# Fitting a helical minibinder to a DnaT domain

The site on this DnaT DNA-binding domain-containing protein from Cellvibrio poses a mixed chemical problem. Leucine and methionine side chains lie among lysines, histidines and small polar groups, so a binder has to cover nonpolar surface while replacing the hydrogen bonds that polar atoms would otherwise make with water.

Target sequence: MKNVIPNDWQPQDATVQLLAQNGISREFTLNQVLEFRVYWSERGIRHHAWNSKFMKHVMHEWRRHEVEIAKGQSMHIMYSAWQPLQRAFDILAREGISHQFAQDQLPEFILYWMDRGDISNIWNSRFIQHVRYKVQNQQSASTKTSSMREQLTDRSWATTGGSNGIPKL

Starting minibinder, 87 residues: SRRDEQMAVLEAAVSAADELGDPMLPVVAATNRAFVRWSRRSSGPLTEEVLEAFVREGAANEPDKGLAEEFVRLAVEAYREQVRRNQ

The two are predicted to dock like this:
């Protein structure tokens, strides 16, 4: 059903999430709502797809915003189609980590960082550290059955051992 | 770049939903997921034929087959327009 945009219109949460999966932060998206409502309210246009129209508006504004970010740095937030450079896989291969194993870690890495919304220009370095952590954690879980500690929630820092990859007690 | 390609796919699908209605937003999300899966297994560039495949996959579960075909048509046309603008 077509309607004029409500004065208190807000995007559906699913719309905001889809934009975030495509590298447009929730903060940026929500900051567009006021201007979007004012623009369409003043025109009096009746429409039936306000969430889709809002997504088009946000993507347009984001492209302009990206130009300004690019002037400063090649920084960006994580997005669902992000791919590590081949060099990242080569570095891991020199450490004995297969391409397939590293590739398998990518979905979790992307999801974690998309949820956080950090802006970074070192995503490949973060990916390498993530894969190293997973190898070390996997080796610890398979070779040691000791402490049932729940200290996993914040194990985001770099390599813990670096020697033979087995953490000390 | 894959980022530019991801945005192009999203823009095409969203343009179709803008015409057909917000009930098509799950189809847009499914189209995005199809692109992401393809991008992980392929080194080739986005093309119109590849985009059409994503959009058809995204619309595959739409019970209204006429609506699904209209979504595909509109999304492909939106992508063609993007390509024309970029020359």
């Amino acid at each position: 059903m077509k309607n004029v945009i409500p004065n208190d219109w807000q995007p559906q949460d699913a719309t905001v999430q889809l934009l975030a999966q495509n590298g447009i932060s929730r903060e940026f998206t929500l900051n567009q709502v006021l201007e979007f409502r004012v623009y369409w309210s003043e025109r009096g246009i009746r429409h039936h797809a306000w969430n889709s129209k809002f997504m088009k508006h946000v993507m347009h504004e984001w492209r302009r915003h990206e130009v300004e970010i690019a002037k400063g740095q090649s920084m960006h937030i994580m997005y669902s189609a992000w791919q590590p450079l081949q060099r990242a896989f080569d570095i891991l291969a020199r450490e004995g980590i297969s391409h397939q194993f590293a590739q398998d870690q990518l979905p979790e890495f992307i999801l974690y960082w998309m949820d956080r919304g950090d802006i970074s220009n070192i995503w490949n370095s973060r990916f390498i550290q993530h894969v190293r952590y997973k190898v070390q954690n996997q080796q610890s879980a398979s070779t040691k059955t000791s402490s049932m500690r729940e200290q996993l929630t914040d194990r985001s820092w770099a390599t813990t051992g670096g020697s033979n990859g087995i953490p000390k007690l | 770049s894959r980022r530019d390609e991801q945005m192009a796919v999203l823009e095409a699908a969203v343009s179709a939903a803008d015409e057909l209605g917000d009930p098509m937003l799950p189809v847009v999300a499914a189209t995005n997921r199809a692109f992401v899966r393809w991008s992980r297994r392929s080194s080739g560039p986005l093309t119109e034929e590849v985009l059409e495949a994503f959009v058809r996959e995204g619309a595959a579960n739409e019970p209204d087959k006429g609506l699904a075909e209209e979504f595909v048509r509109l999304a492909v046309e939106a992508y063609r327009e993007q390509v024309r603008r970029n020359q």

All structures here are computed, and each mutation's effect is inferred from those predictions rather than measured.

## The middle of helix 1 and the face of helix 2

Trial 1 changes V to I at position 14, where the binder's valine rests against target S52, M55, K56 and M59. The mutation is predicted to diminish binding, so valine stays. Isoleucine keeps these neighbors except M59, and binder D18 stops packing against target K53. The extra carbon may disturb an already snug fit.

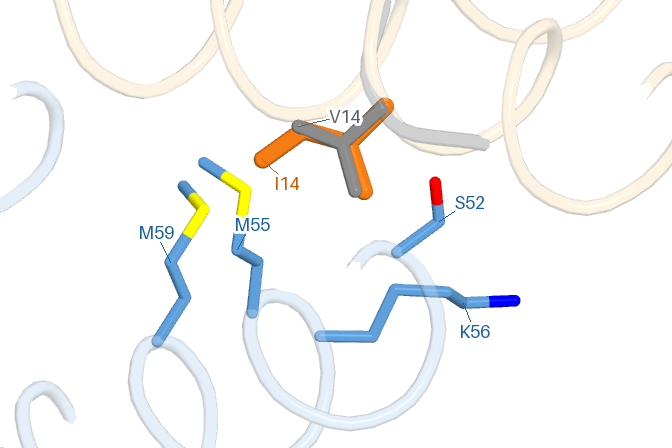
V to I at binder position 14, with the old side chain gray, the new one orange, and target S52, M55, K56 and M59 blue. Here and below, any dashes link polar atoms that lie close in one sampled model; the discussion ignores those that don't recur across predictions.

Trial 2 combines A to S at position 17 with A to G at position 30. Binder A17 only grazes target A49 and S52, while binder A30, in helix 2, has no consistent target partner. Predicted affinity rises, and both mutations are carried forward. The new serine hydrogen-bonds to target S52, and the glycine makes no steady contact. Binder D18 gains a backbone hydrogen bond to target H48 but loses its packing against target K53. The added hydroxyl is a plausible cause of the gain, although neither mutation is tested alone.

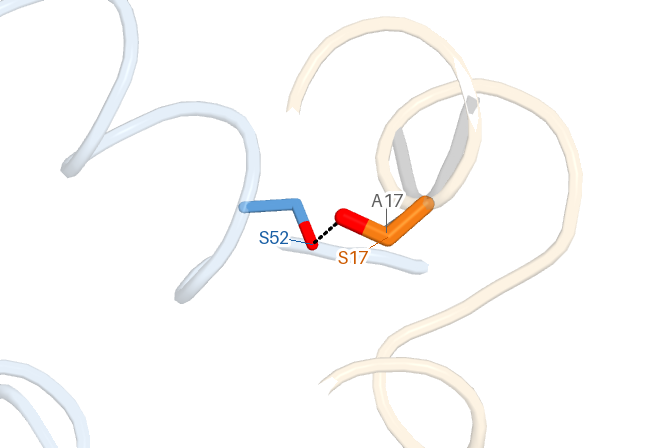
A to S at binder position 17, beside target S52.

Trial 3 changes N to H at position 32. This helix 2 asparagine lies against target L18 and hydrogen-bonds to target N22. The calculation strongly disfavors the mutation, and it is dropped. The variant cannot be placed reliably on the target, so there are no contacts to explain the loss.

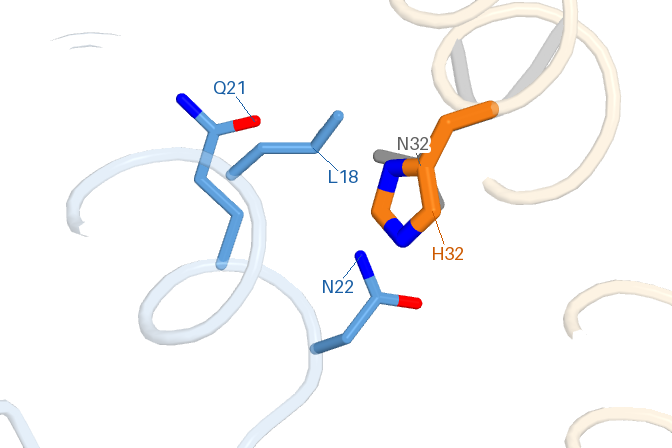
N to H at binder position 32, with target L18, Q21 and N22.

## Along helix 1

Trial 4 pairs M to F at position 7 with E to A at position 11. The methionine touches target I24 and M59, and the glutamate forms a salt bridge with target R63. Predicted affinity hardly moves, and neither mutation is kept. Phenylalanine lies against target M59 and R63, while alanine only brushes M59. Binder V14 loses contact with target M59, and the hydrogen bonds from binder D18 to target H48 and from binder N32 to target N22 disappear. New aromatic packing might offset these losses, but the pair cannot show that.

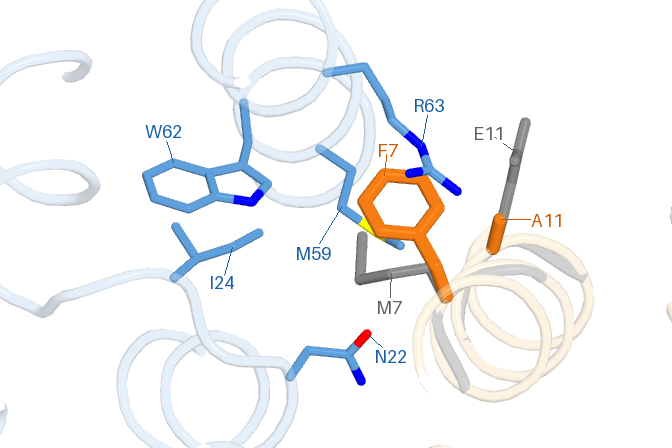
M to F at binder position 7 and E to A at position 11, with target N22, I24, M59, W62 and R63.

Trial 5 changes S to T at position 17, where serine hydrogen-bonds to target S52. The result is a large predicted loss, so serine remains. The binder sits differently, and threonine has no lasting contact with the target. Since both side chains carry a hydroxyl, the likely difficulty is threonine's extra methyl group in a space that accepts alanine or serine.

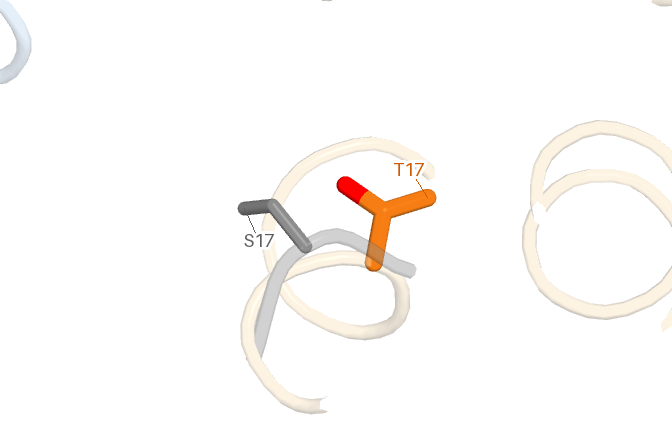
S to T at binder position 17, in close-up.

Trial 6 changes D to S at position 18. The aspartate hydrogen-bonds to target H47, packs against target K56 in a salt bridge, and bonds through its backbone to target H48. This mutation is expected to reduce affinity sharply and is set aside. No dependable arrangement of the complex emerges. Serine is shorter and uncharged, so it probably cannot serve the histidine and lysine together as a carboxylate can.

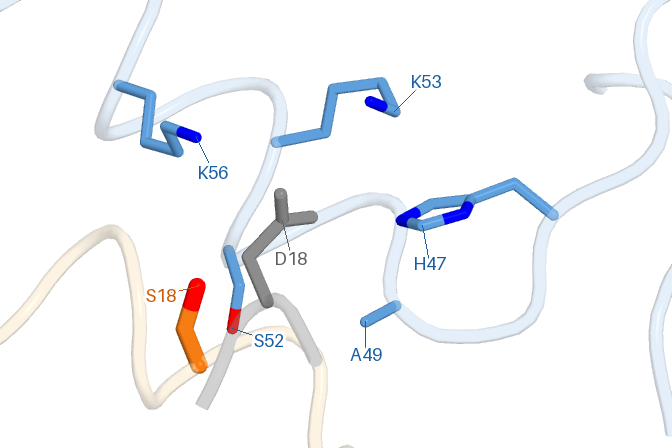
D to S at binder position 18, with target H47, A49, S52, K53 and K56.

Trial 7 changes R to N at position 3, where arginine forms a salt bridge with target E66. The calculation favors the mutation, which joins the best design so far. Asparagine finds no steady partner, and binder D18 loses its backbone hydrogen bond to target H48. The contacts do not explain this gain, though exposed salt bridges often contribute little because water competes for both charges.

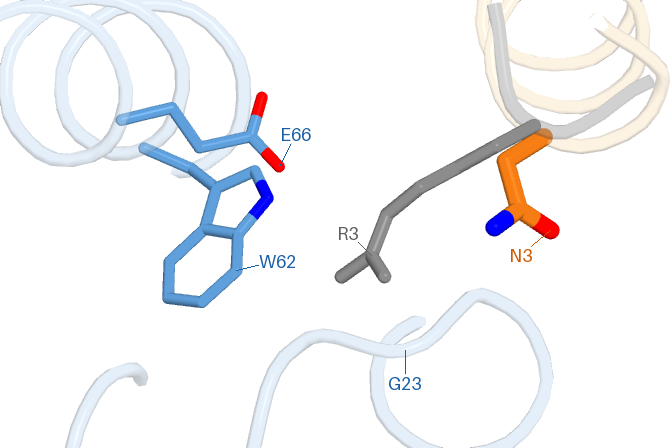
R to N at binder position 3, with target G23, W62 and E66.

Trial 8 changes E to Y at position 11. In the best design so far, the glutamate touches target M59 and pairs with the charge of target R63. The mutation is predicted to boost binding and is kept. Tyrosine gives up the salt bridge and lies against target K56 and M59, while binder V14 loses contact with that methionine. A broad ring may suit this spot because methionine and the hydrocarbon stem of lysine both offer nonpolar surface.

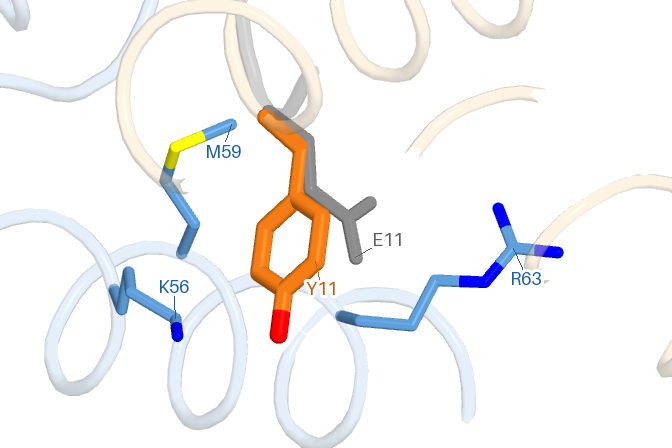
E to Y at binder position 11, with target K56, M59 and R63.

Trial 9 changes M to L at position 7, where methionine now rests on target N22 and I24. Predicted binding is essentially unchanged, so methionine stays. Leucine only skims target N22, I24, M59 and W62, and binder D4 comes near the like charge of target E66. That lighter contact costs so little suggests that close packing here is not critical.

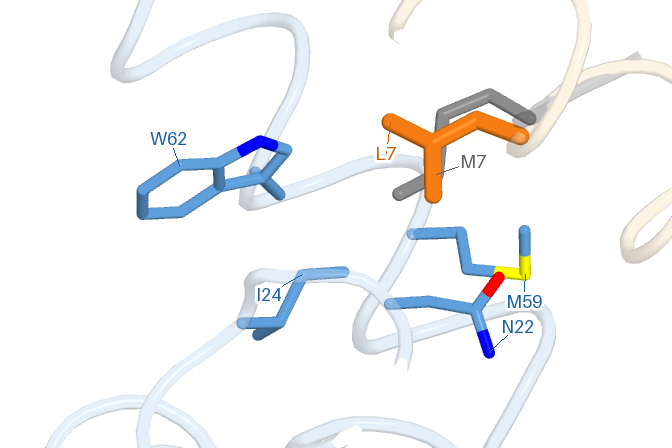
M to L at binder position 7, with target N22, I24, M59 and W62.

## The turn between the helices

Trial 10 changes E to R at position 19, whose backbone hydrogen-bonds to target H48. The calculation has no clear preference, and glutamate is retained. Arginine makes the same bond, although binder D18 loses packing against target K53. The charge reversal is probably tolerated because the contact belongs to the main chain.

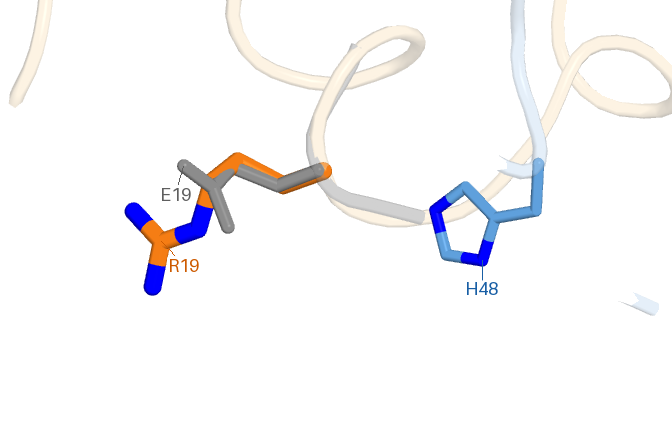
E to R at binder position 19, beside target H48.

Trial 11 combines L to F at position 20 with D to F at position 22. The leucine grazes target H48. The aspartate, at the start of helix 2, nestles against target A49 and N51 and hydrogen-bonds to both the backbone and side chains of target N51 and S52. Predicted affinity falls steeply, and both mutations are discarded. Binder F20 has no steady contact, and binder F22 only brushes target H48 and A49. The backbone bond to target H48 passes from binder E19 to G21, while binder D18 and L25 pick up target S52 and A14, respectively. Losing the aspartate's hydrogen bonds is a likely cause, but position 20 may contribute.

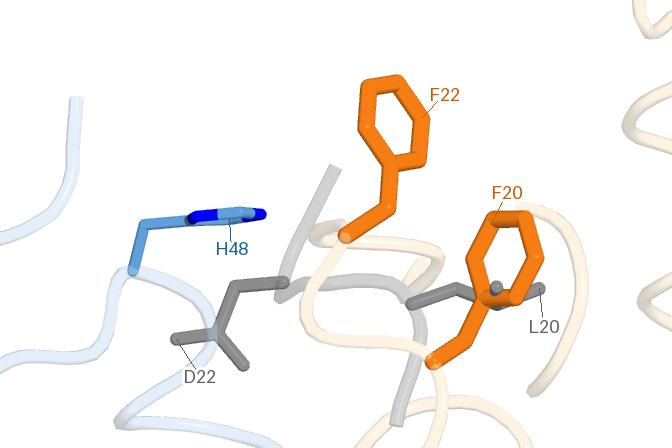
L to F at binder position 20 and D to F at position 22, with target H48.

## Helix 2 and its helix 1 neighbor

Trial 12 changes N to H at position 32, now in a binder carrying N3 and Y11. The asparagine still touches target L18 and hydrogen-bonds to target N22. Predicted affinity holds about level, and asparagine stays. Histidine reproduces both contacts, so the loss in trial 3 is unlikely to mean that the ring simply cannot fit. The difference may reflect the surrounding sequence or uncertainty in the prediction.

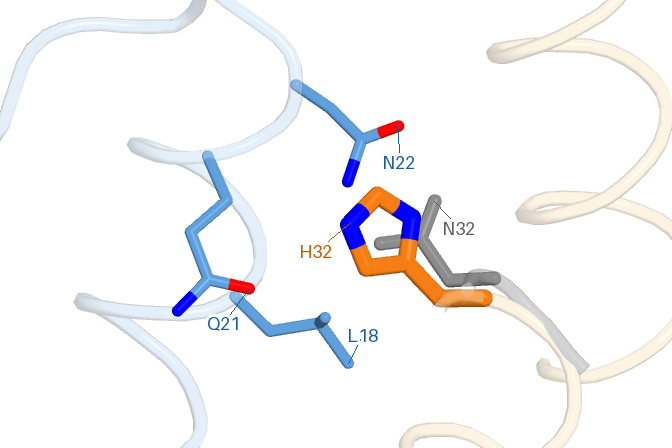
N to H at binder position 32, beside target L18, Q21 and N22.

Trial 13 changes L to N at position 25, where leucine lightly touches target Q12, T15, N51, S52 and M55. The mutation is expected to reduce affinity and is not kept. Asparagine hydrogen-bonds to target Q12, while binder D18 loses packing against target K53. The new bond may not repay the cost of drawing a polar amide out of water.

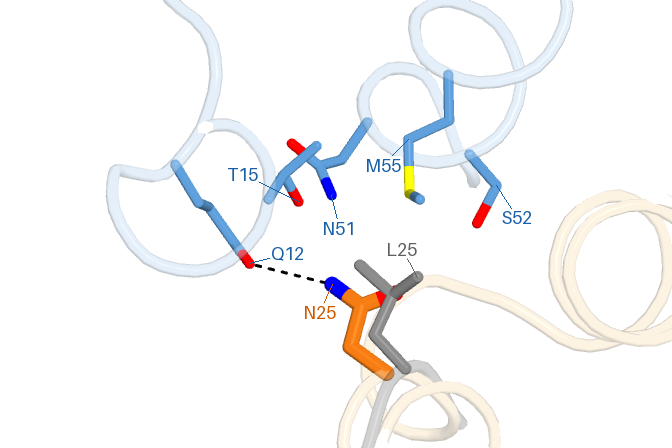
L to N at binder position 25, with target Q12, T15, N51, S52 and M55.

Trial 14 changes M to F at position 7 alone, replacing the side chain that meets target N22 and I24. There is no clear predicted gain or loss, and methionine remains. As in trial 4, phenylalanine lies against target M59 and R63, apparently trading one patch for another of similar value.

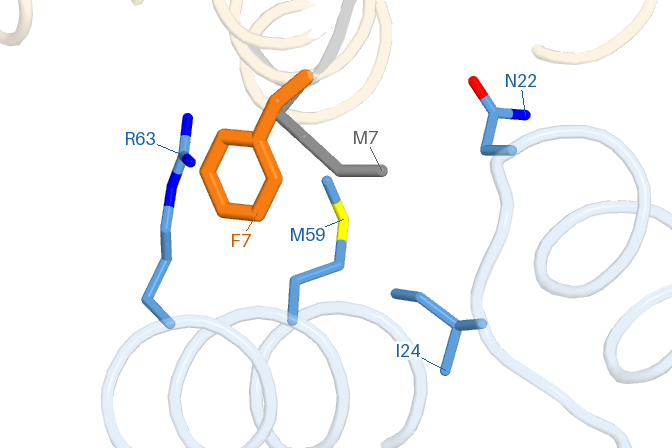
M to F at binder position 7, with target N22, I24, M59 and R63.

Trial 15 changes D to H at position 22, where aspartate touches target A49 and holds target N51 and S52 through hydrogen bonds. The calculation disfavors the mutation, so aspartate stays. Histidine makes only glancing contact with target H48 and A49. Binder P23 and L25 settle against target H48 and A14, respectively, and binder E19 loses its backbone bond to target H48. Neither histidine nor phenylalanine rebuilds the network, which suggests that it needs a compact hydrogen-bond acceptor.

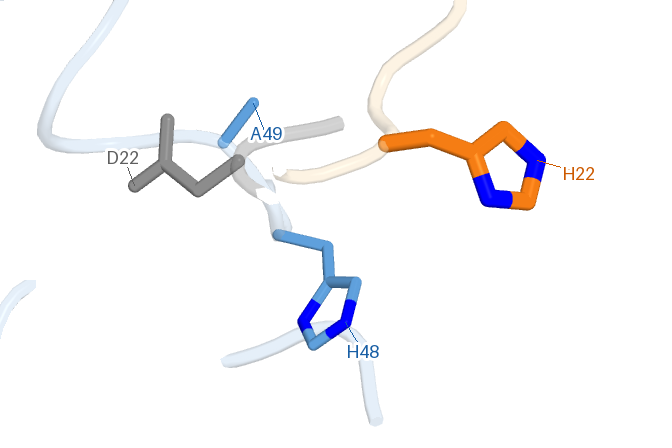
D to H at binder position 22, with target H48 and A49.

## The interface as a whole

The best design overall comes from trial 8 and is strongly favored over the start by the calculation. It carries R to N at position 3, E to Y at position 11, A to S at position 17 and A to G at position 30, and its interface is predicted with confidence.

Final sequence: SRNDEQMAVLYAAVSASDELGDPMLPVVAGTNRAFVRWSRRSSGPLTEEVLEAFVREGAANEPDKGLAEEFVRLAVEAYREQVRRNQ

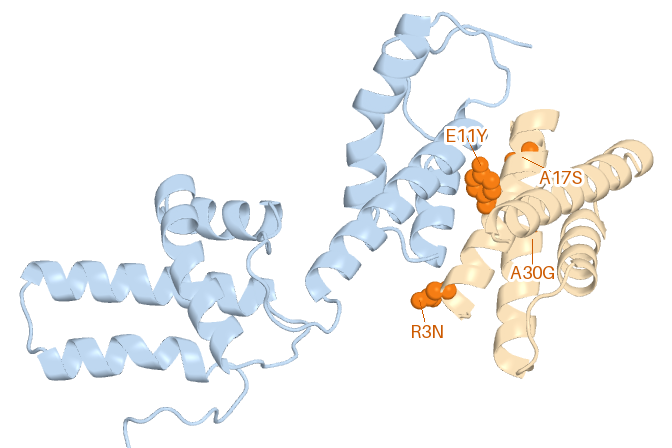
The final complex, with the target pale blue, the binder pale orange and the side chains that differ from the start as orange spheres.

The predictions favor a binder with precisely placed polar groups: D18 against target H47, K53 and K56, D22 against target N51 and S52, and a small residue at position 17, where serine reaches target S52. Beside these, they favor valine at position 14 and tyrosine at position 11, which together with the unmutated binder L10 cover target L18, M55, K56 and M59. Binder Q6 and N32 supply hydrogen bonds to target N22.

Binder position 7 accepts several hydrophobic side chains, position 19 accepts either charge, and position 3 needs no salt bridge. The predictions argue against replacing either interface aspartate, adding bulk with isoleucine at position 14 or threonine at position 17, and putting asparagine in place of leucine at position 25. Histidine at position 32 offers no predicted gain and is tolerated in only one of the two settings tried.